Minibinder mutations against a PB1 domain-containing protein, one design at a time

The target is a PB1 domain-containing protein from Percomorphaceae, a large group of ray-finned fishes.

Target sequence: MHTAGMLASNGSIMDLDSELVKIKAHYRGDMLIADLAATVNFVELREEVRKMCSVAKQQPITLKWIDDEGDPCTISSQMELEEAFRIYNRTKRSGLLLHVFPSIPERPGMPCPGEDSE
Starting binder sequence: SPASSRSRRVYTAREYLIEAAREMIEDARRQGESRRRLVRELERLKYAVENGEGSMISNLEEMIRIMRNNNLTEYAEVLEDLEDQLAYYRRLQQ

Predicted complex (target, then binder):
């Protein structure tokens, strides 16, 4: 009952400011925009972004967010996601800007989607 | 509208631009004749995007110009999204 637990334990951080967080995912030369629950955790976020980008469920992805200085920072854990949300909430940006990268293909020499690999 | 749906709705940049234009046209029409020129500009842009005319960069630039020239402050969040999209496409050209 994670949603109910959120009311008791998580309501102080995200529920006061927003019920939803806008995710702006840049993938393969496009930007995909969706609203997710503000209480989304890292595992959920990664899976929702995978769905947004129509990436196969067996294809690993790397997420990077763009900090307030414009630098890409990797999100690879719950702790790193919480740091990104803290900065996002402090800056009052309209959404979390992510860059999404698929893993390197299993066959050597094949191009990666959305990258200059040649 | 892109912001009003509670179901998870995914927009490509092109779809987002089309939907933003549609919403702005509806709002502008409700405001009557004072916004007739705005409606025409938005309809022309929406049609161009729907038919694959112009580049995404030029279409985003045109939408941003329309929004700024008409002081569409109620769409500030949409403007931010379009500016993020434009910056991204410009980086891809480098």
């Amino acid at each position: 009952m994670h949603t109910a637990g959120m009311l008791a334990s998580n309501g102080s951080i995200m529920d006061l400011d927003s019920e939803l967080v806008k995710i702006k995912a840049h993938y393969r030369g496009d930007m995909l925009i969706a609203d997710l629950a503000a209480t989304v955790n890292f595992v959920e976020l990664r899976e929702e972004v995978r769905k947004m980008c129509s990436v196969a469920k067996q294809q690993p992805i790397t997420l990077k967010w763009i900090d307030d200085e414009g630098d890409p920072c990797t999100i690879s854990s719950q702790m790193e996601l919480e740091e990104a949300f803290r900065i996002y909430n402090r800056t009052k940006r309209s959404g979390l800007l992510l860059h999404v990268f698929p893993s390197i293909p299993e066959r050597p020499g094949m191009p990666c989607p959305g990258e200059d690999s040649e | 509208s892109p912001a009003s749906s509670r179901s998870r709705r995914v927009y490509t940049a092109r779809e987002y631009l089309i939907e933003a234009a549609r919403e702005m046209i509806e709002d502008a029409r409700r405001q009557g004749e004072s916004r007739r020129r705005l409606v025409r500009e938005l309809e022309r842009l929406k049609y161009a995007v729907e038919n694959g005319e112009g580049s995404m960069i030029s279409n985003l630039e045109e939408m941003i110009r329309i929004m700024r020239n008409n002081n569409l402050t109620e769409y500030a969040e949409v403007l931010e999204d379009l500016e993020d999209q434009l910056a991204y496409y410009r980086r891809l050209q480098q």

The structures, contacts and binding effects described here are all computed by a structural model, and though they are likely, none has been verified by experiment.

1. The first design makes the mutation R8->T, in the loop ahead of the binder's first helix. Predicted affinity stays about the same, so the starting design is kept. R8 forms a salt bridge with the target's E48. T8 is too short and uncharged to do that, but its side chain hydrogen-bonds to the backbone of the target's D35 instead. One polar contact replacing another may be why little changes.

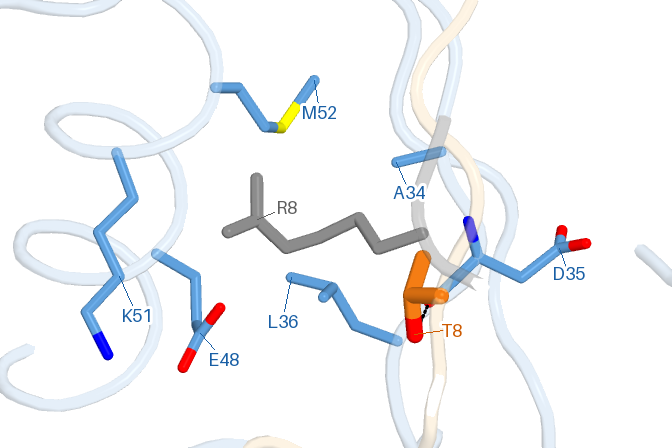
Close-up of R8->T, with the old side chain in gray, the new one in orange and target residues including D35, E48 and M52 in blue. The close-ups each come from a single predicted structure, whose polar contacts are dashed; a bond that most other predictions lack is treated as absent in the text.

2. Next comes A3->S, near the start of the same N-terminal loop. This design also ranks about the same, and the starting design remains the reference. Neither A3 nor S3 has a steady contact with the target, so a small side chain swapped for another small one has little to act on here.

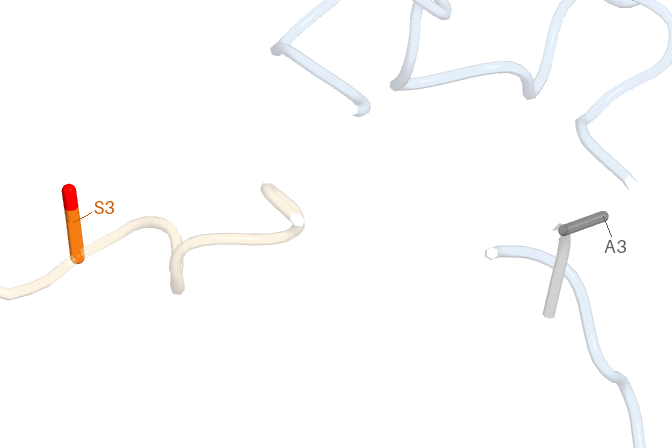
Close-up of A3->S, with the old binder laid onto the new pose and no target residue near enough to be drawn.

3. Q85->R changes a residue on helix 4, the binder's last helix. The mutation is predicted to impair binding, and it is not carried forward. Q85 rests against the target's M31. With R85 the model does not settle on a reliable placement, so there are no new contacts to compare. A likely reason is that a charged side chain is a poor partner for the greasy side chain of M31.

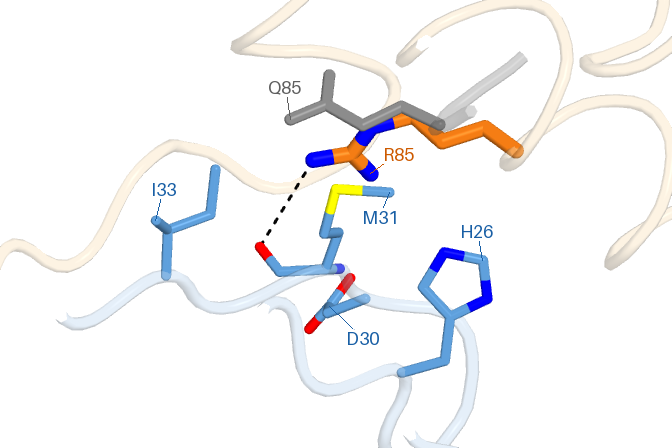
Close-up of Q85->R, with target residues H26, D30, M31 and I33 drawn.

4. The same position is changed again, this time Q85->Y. Predicted binding is far stronger, and this becomes the best design so far. Where Q85 touches only the target's M31, Y85 covers both M31 and I33, probably because its large aromatic ring offers more surface to these hydrophobic residues. The binder also shifts: Y11 and Y16 now pack on the target's L7, and R8 on its D35, while A13 loses a backbone hydrogen bond with M31.

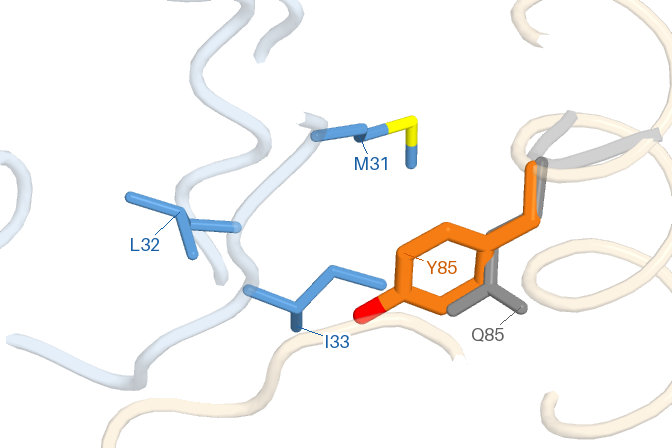
Close-up of Q85->Y, with the old binder laid onto the new pose and target residues M31, L32 and I33 drawn.

5. Y11->L alters the loop just before helix 1. It is expected to reduce affinity greatly, so Y11 stays. The backbone hydrogen bond between residue 11 and the target's I33 survives, but L11 no longer packs on L7 as Y11 does. The pose moves too, and Y16 also loses L7. Leucine is hydrophobic but smaller and not aromatic, which may be why it cannot fill the tyrosine's place.

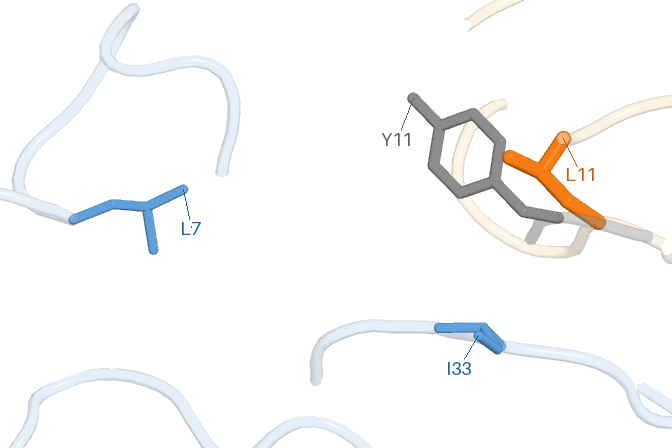
Close-up of Y11->L, with target residues L7 and I33 drawn.

6. Y11->N puts a small polar side chain at the same loop position. This design ranks far worse and is dropped. Y11 packs on the target's L7 and pairs with I33 through its backbone; for N11 the model gives no trustworthy pose. Asparagine has neither the bulk nor the hydrophobic surface to cover L7, which probably counts against it.

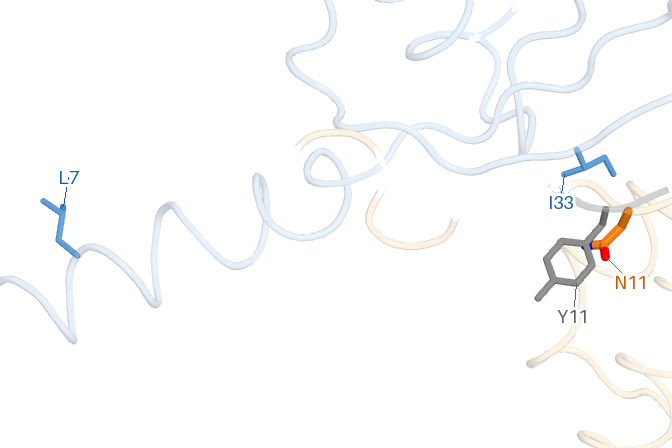
Close-up of Y11->N, with target residues L7 and I33 drawn.

7. Back on helix 4, Y85->T trims the tyrosine to a small side chain. Predicted affinity decreases severely, and Y85 is retained. T85 still touches the target's M31 but no longer reaches I33, as its smaller size would suggest. In the shifted pose, Y11 and Y16 both come away from L7. A13 regains its backbone hydrogen bond with M31 and E80 gains a salt bridge with K24, yet these do not rescue the ranking.

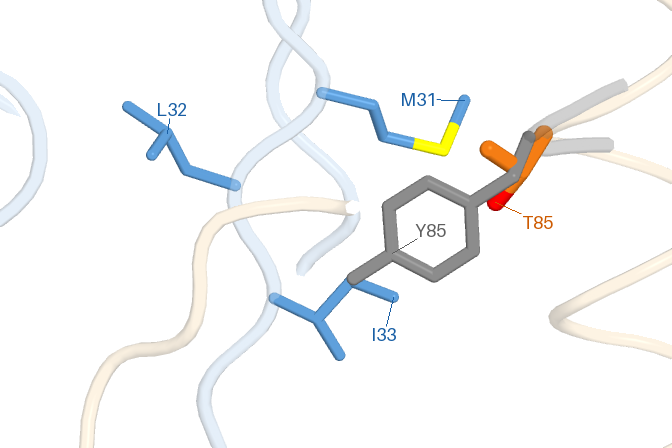
Close-up of Y85->T, with target residues M31, L32 and I33 drawn.

8. Three mutations arrive together: Y11->H/E19->P/D81->K, in the loop, helix 1 and helix 4. Predicted binding is much weaker, and the best design so far is unchanged. Before the change, Y11 and E19 pack on the target's L7, while D81 forms salt bridges with K22 and K24 and hydrogen-bonds to S94. The model finds no dependable pose for the triple mutant. Putting a positive K81 opposite two lysines should cause repulsion, but the design does not show how much each mutation contributes.

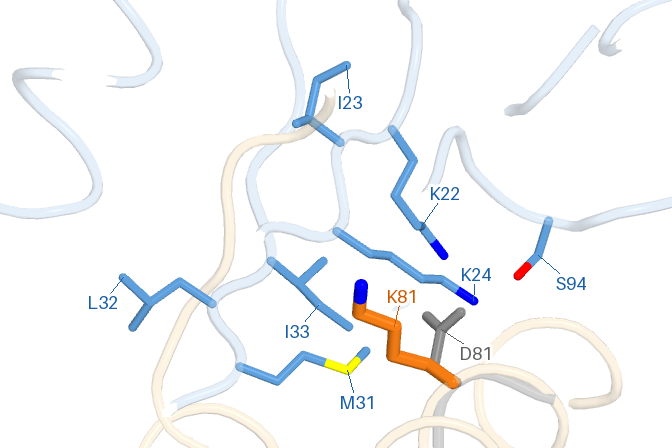
Close-up of D81->K, with the variant laid onto the earlier design's pose and target residues including K22, K24, I33 and S94 drawn.

9. Y85->F removes only the hydroxyl group from the tyrosine on helix 4. Even so, the mutation is predicted to impair binding strongly, and Y85 is kept. F85 packs on the same two target residues, M31 and I33. The losses are elsewhere: Y11 and Y16 leave L7, and D81 no longer packs on K22. The tyrosine's polar hydroxyl seems to matter, though its own contacts at this stage do not show why.

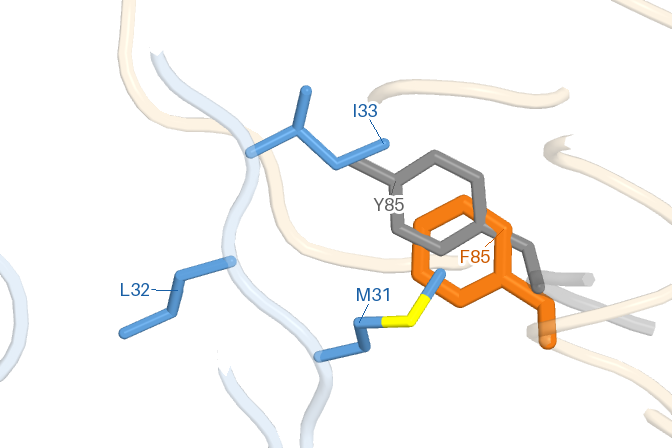
Close-up of Y85->F, with target residues M31, L32 and I33 drawn.

10. R8->Q/D81->E/D84->E combines one loop mutation with two on helix 4. The design ranks far worse, and none of the three is carried forward. R8 packs on the target's D35, D81 forms salt bridges with K22 and K24, and D84 does so with K24 and R93. Both glutamates keep the negative charge, so charge alone does not account for the drop at those positions. Their extra length may fit poorly, but the model offers no confident pose to check this, and the three effects cannot be separated.

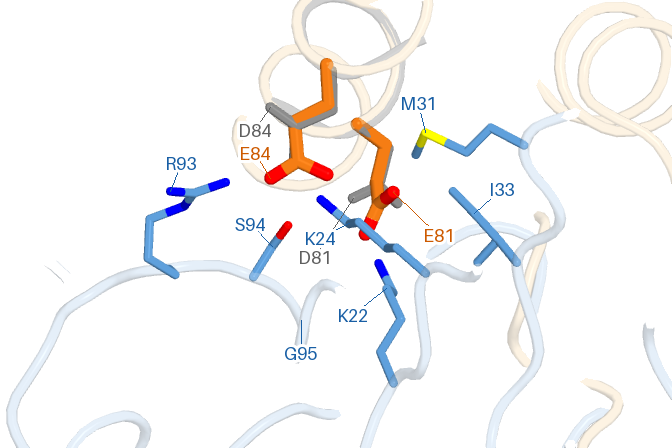
Close-up of D81->E and D84->E, with the variant laid onto the earlier design's pose and target residues including K22, K24, R93 and S94 drawn.

11. Y16->F takes the hydroxyl off a helix 1 tyrosine. Binding is predicted to be far weaker, so Y16 remains. Y16 packs on the target's L7 and I33, whereas F16 has no steady contact at all. The pose shifts, with Y11 losing L7 and V10 losing M52; Y85 gains a hydrogen bond to the backbone of M31, but that is not enough to compensate. The hydroxyl may help hold the tyrosine in place, although the contacts do not show how.

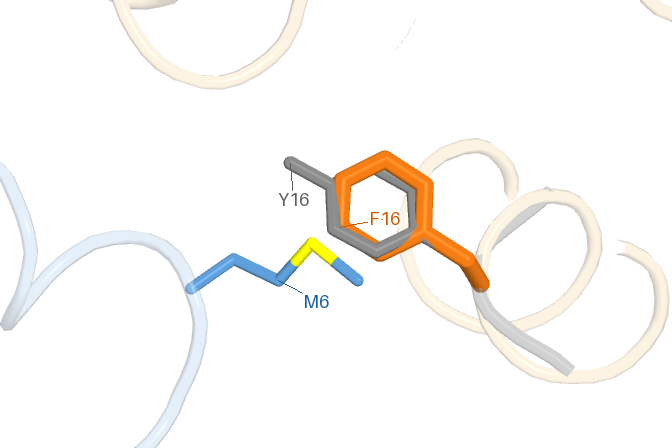
Close-up of Y16->F, with the old binder laid onto the new pose and target residue M6 drawn.

12. A3->S/R9->V/M56->K changes two N-terminal loop residues and one on helix 3. Predicted affinity increases, and the triple mutant becomes the best design so far. S3 touches nothing steadily, and V9, like R9, only grazes the target's I33 and A34. M56 has no steady contact, but K56 forms a salt bridge with D30, a sensible match of opposite charges. In the new pose R8 also pairs with E48, while Y11 and Y16 give up L7. K56 looks the likeliest contributor, but no design here tests it alone.

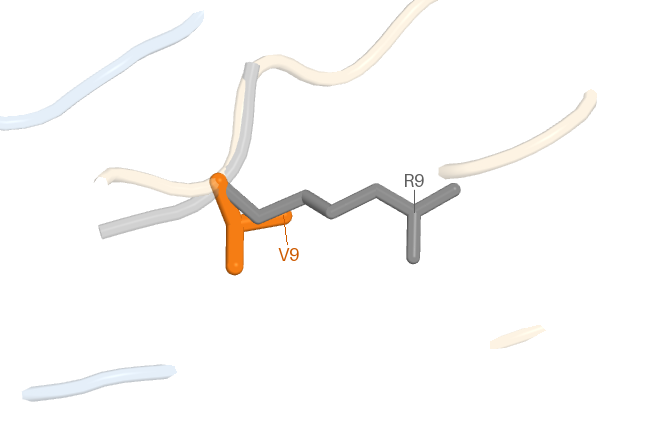
Close-up of R9->V, with no target residue near enough to be drawn.

13. S7->R/Y11->N/T12->F places three mutations in the loop leading to helix 1. This design is expected to bind much more weakly and is rejected. N11 keeps the backbone hydrogen bond with the target's I33, and F12 packs on D30 as well as L32. R7, like S7, makes no steady contact. Meanwhile Y16 and V78 lose M6, and D84 no longer packs on K24. Loss of the aromatic ring at position 11 may contribute, as Y11->N also did badly alone in an earlier background, but the shares remain unresolved.

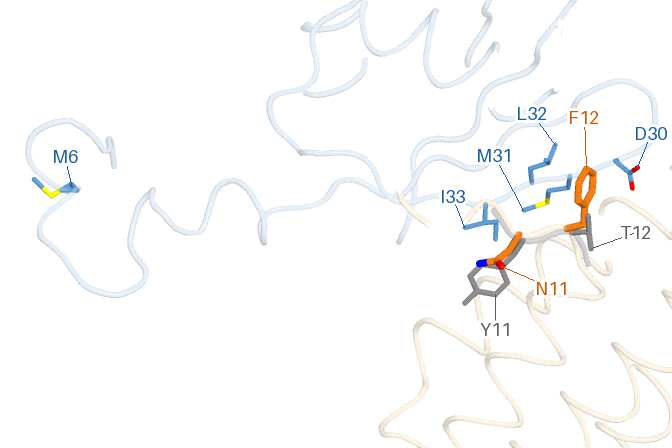
Close-up of Y11->N and T12->F, with target residues M6, D30, M31, L32 and I33 drawn.

14. S7->R is now made by itself. It ranks worse than the best design so far, which therefore stands. Neither S7 nor R7 has a steady partner on the target. The pose shifts and V78 on helix 4 loses its packing on M6, but that small change hardly explains the result.

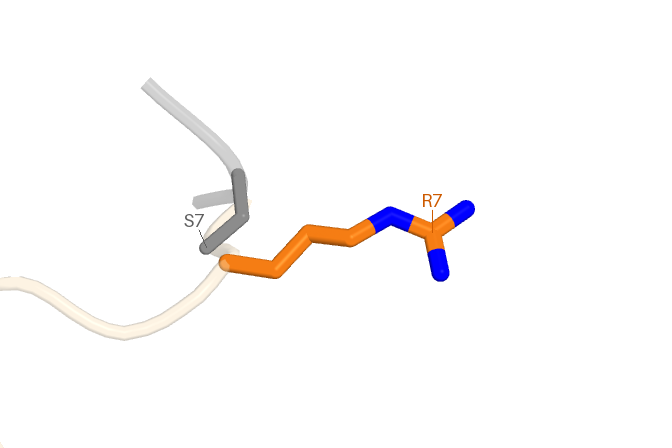
Close-up of S7->R, with no target residue near enough to be drawn.

15. Y88->D swaps a helix 4 tyrosine for a small acid. Predicted affinity drops steeply, and Y88 is kept. Y88 packs on the target's H26, G29, D30 and M31, and its side chain hydrogen-bonds to the backbone of G29. D88 instead forms a salt bridge with K24 and touches M31 and L97. The new charge pair probably cannot make up for the broad aromatic surface that is lost.

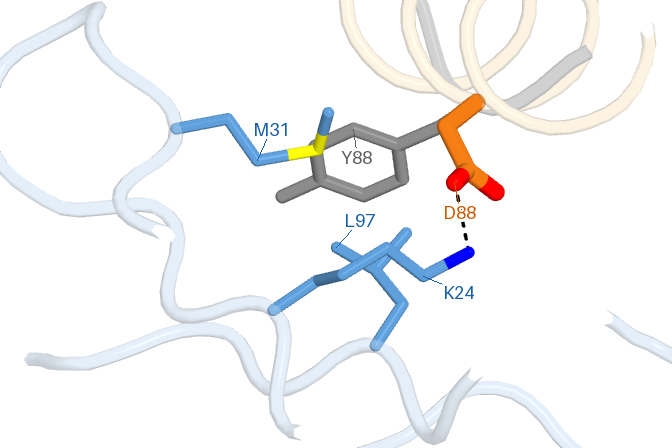
Close-up of Y88->D, with the old binder laid onto the new pose and target residues K24, M31 and L97 drawn.

16. Y89->L changes the neighbouring tyrosine on helix 4. This one is predicted to improve binding, and it becomes the best design so far. Y89's side chain hydrogen-bonds to the backbone of the target's M31; L89 gives that up and packs on G29. A13 regains backbone hydrogen bonds with D30 and M31, though K56 loses its salt bridge with D30. Leucine's hydrophobic side chain may simply suit the contact with G29 better.

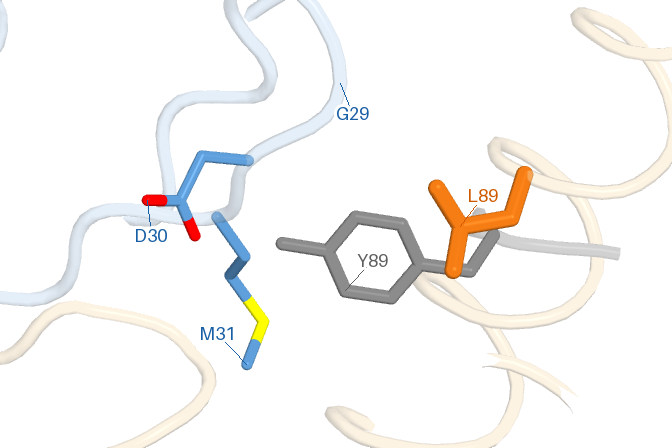
Close-up of Y89->L, with target residues G29, D30 and M31 drawn.

17. D81->P replaces an acid in the middle of helix 4. The mutation is expected to reduce affinity drastically, and D81 stays. D81 forms salt bridges with the target's K22 and K24 and a hydrogen bond with S94. P81 has no charge to offer and is a poor fit inside a helix, which likely explains why the model reaches no confident pose.

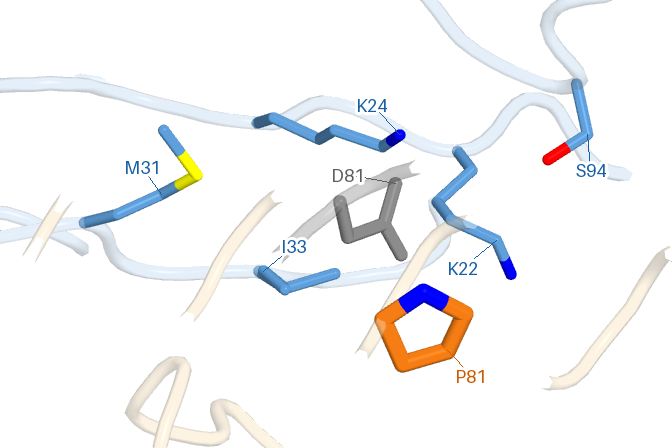
Close-up of D81->P, with target residues K22, K24, M31, I33 and S94 drawn.

18. A13->L/E80->R/L82->M combines a mutation at the start of helix 1 with two on helix 4. Predicted binding is far weaker, and the best design so far is unchanged. A13 makes backbone hydrogen bonds with D30 and M31, E80 forms a salt bridge with R93, and L82 scarcely meets M31. No reliable pose emerges for the variant. R80 would set positive charge against R93, a plausible problem, but the three mutations are not tested separately.

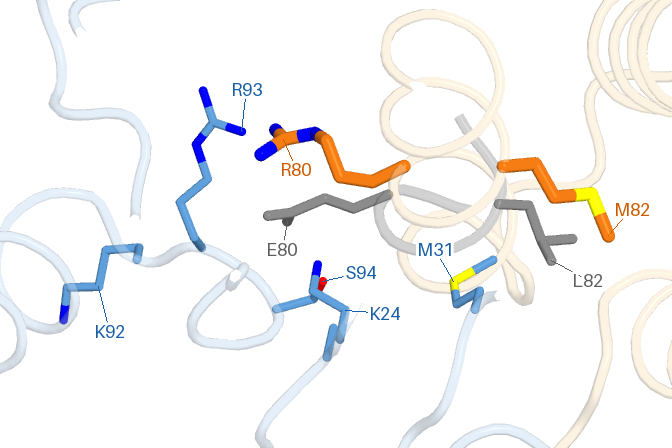
Close-up of E80->R and L82->M, with target residues including K24, M31, R93 and S94 drawn.

The overall best is the Y89->L design, which carries A3->S, R9->V, M56->K, Q85->Y and Y89->L and is predicted to bind far more strongly than the start.

Final binder sequence: SPSSSRSRVVYTAREYLIEAAREMIEDARRQGESRRRLVRELERLKYAVENGEGSKISNLEEMIRIMRNNNLTEYAEVLEDLEDYLAYLRRLQQ

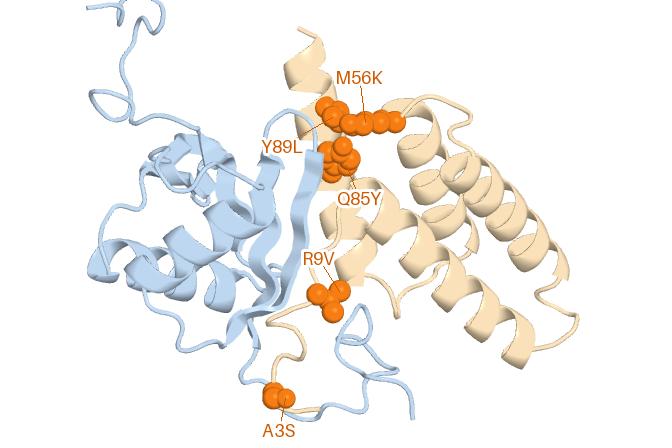
The whole final complex, with the target in pale blue, the binder in pale orange and the side chains that differ from the start as orange spheres.

What this target wants from a binder, as far as the predictions go, is a set of well-placed tyrosines beside a row of acids. Tyrosine is favored at 85, where it meets the target's G29, D30 and M31 in the final model; arginine, threonine and phenylalanine all rank below it. Y11 and Y16 cover the hydrophobic patch around M6, L7, M31 and I33. Leucine or asparagine at 11 and phenylalanine at 16 are each predicted to cost a great deal. Y88 belongs against H26 and G29, and aspartate is a poor substitute. More tyrosine is not always better, though: at 89, leucine is preferred.

The acids on helix 4 face a basic strip of the target: E77 meets K22, D81 meets K22 and K24, E80 meets R93, and D84 meets K24 and R93. Proline at 81 is clearly disfavored. Reversing the charge at 80 or 81, or lengthening D81 and D84 to glutamate, appears only in losing combinations, so those warnings are less certain.

On the loop side, R8 pairs with E48, but threonine did about as well there in the starting design. Position 3 tolerates serine, while arginine at 7 is best avoided. Lysine at 56, near G29 and D30, is promising but was only tried alongside other mutations. A13 holds D30 and M31 through its backbone, and keeping it small is a cautious choice rather than a proven need.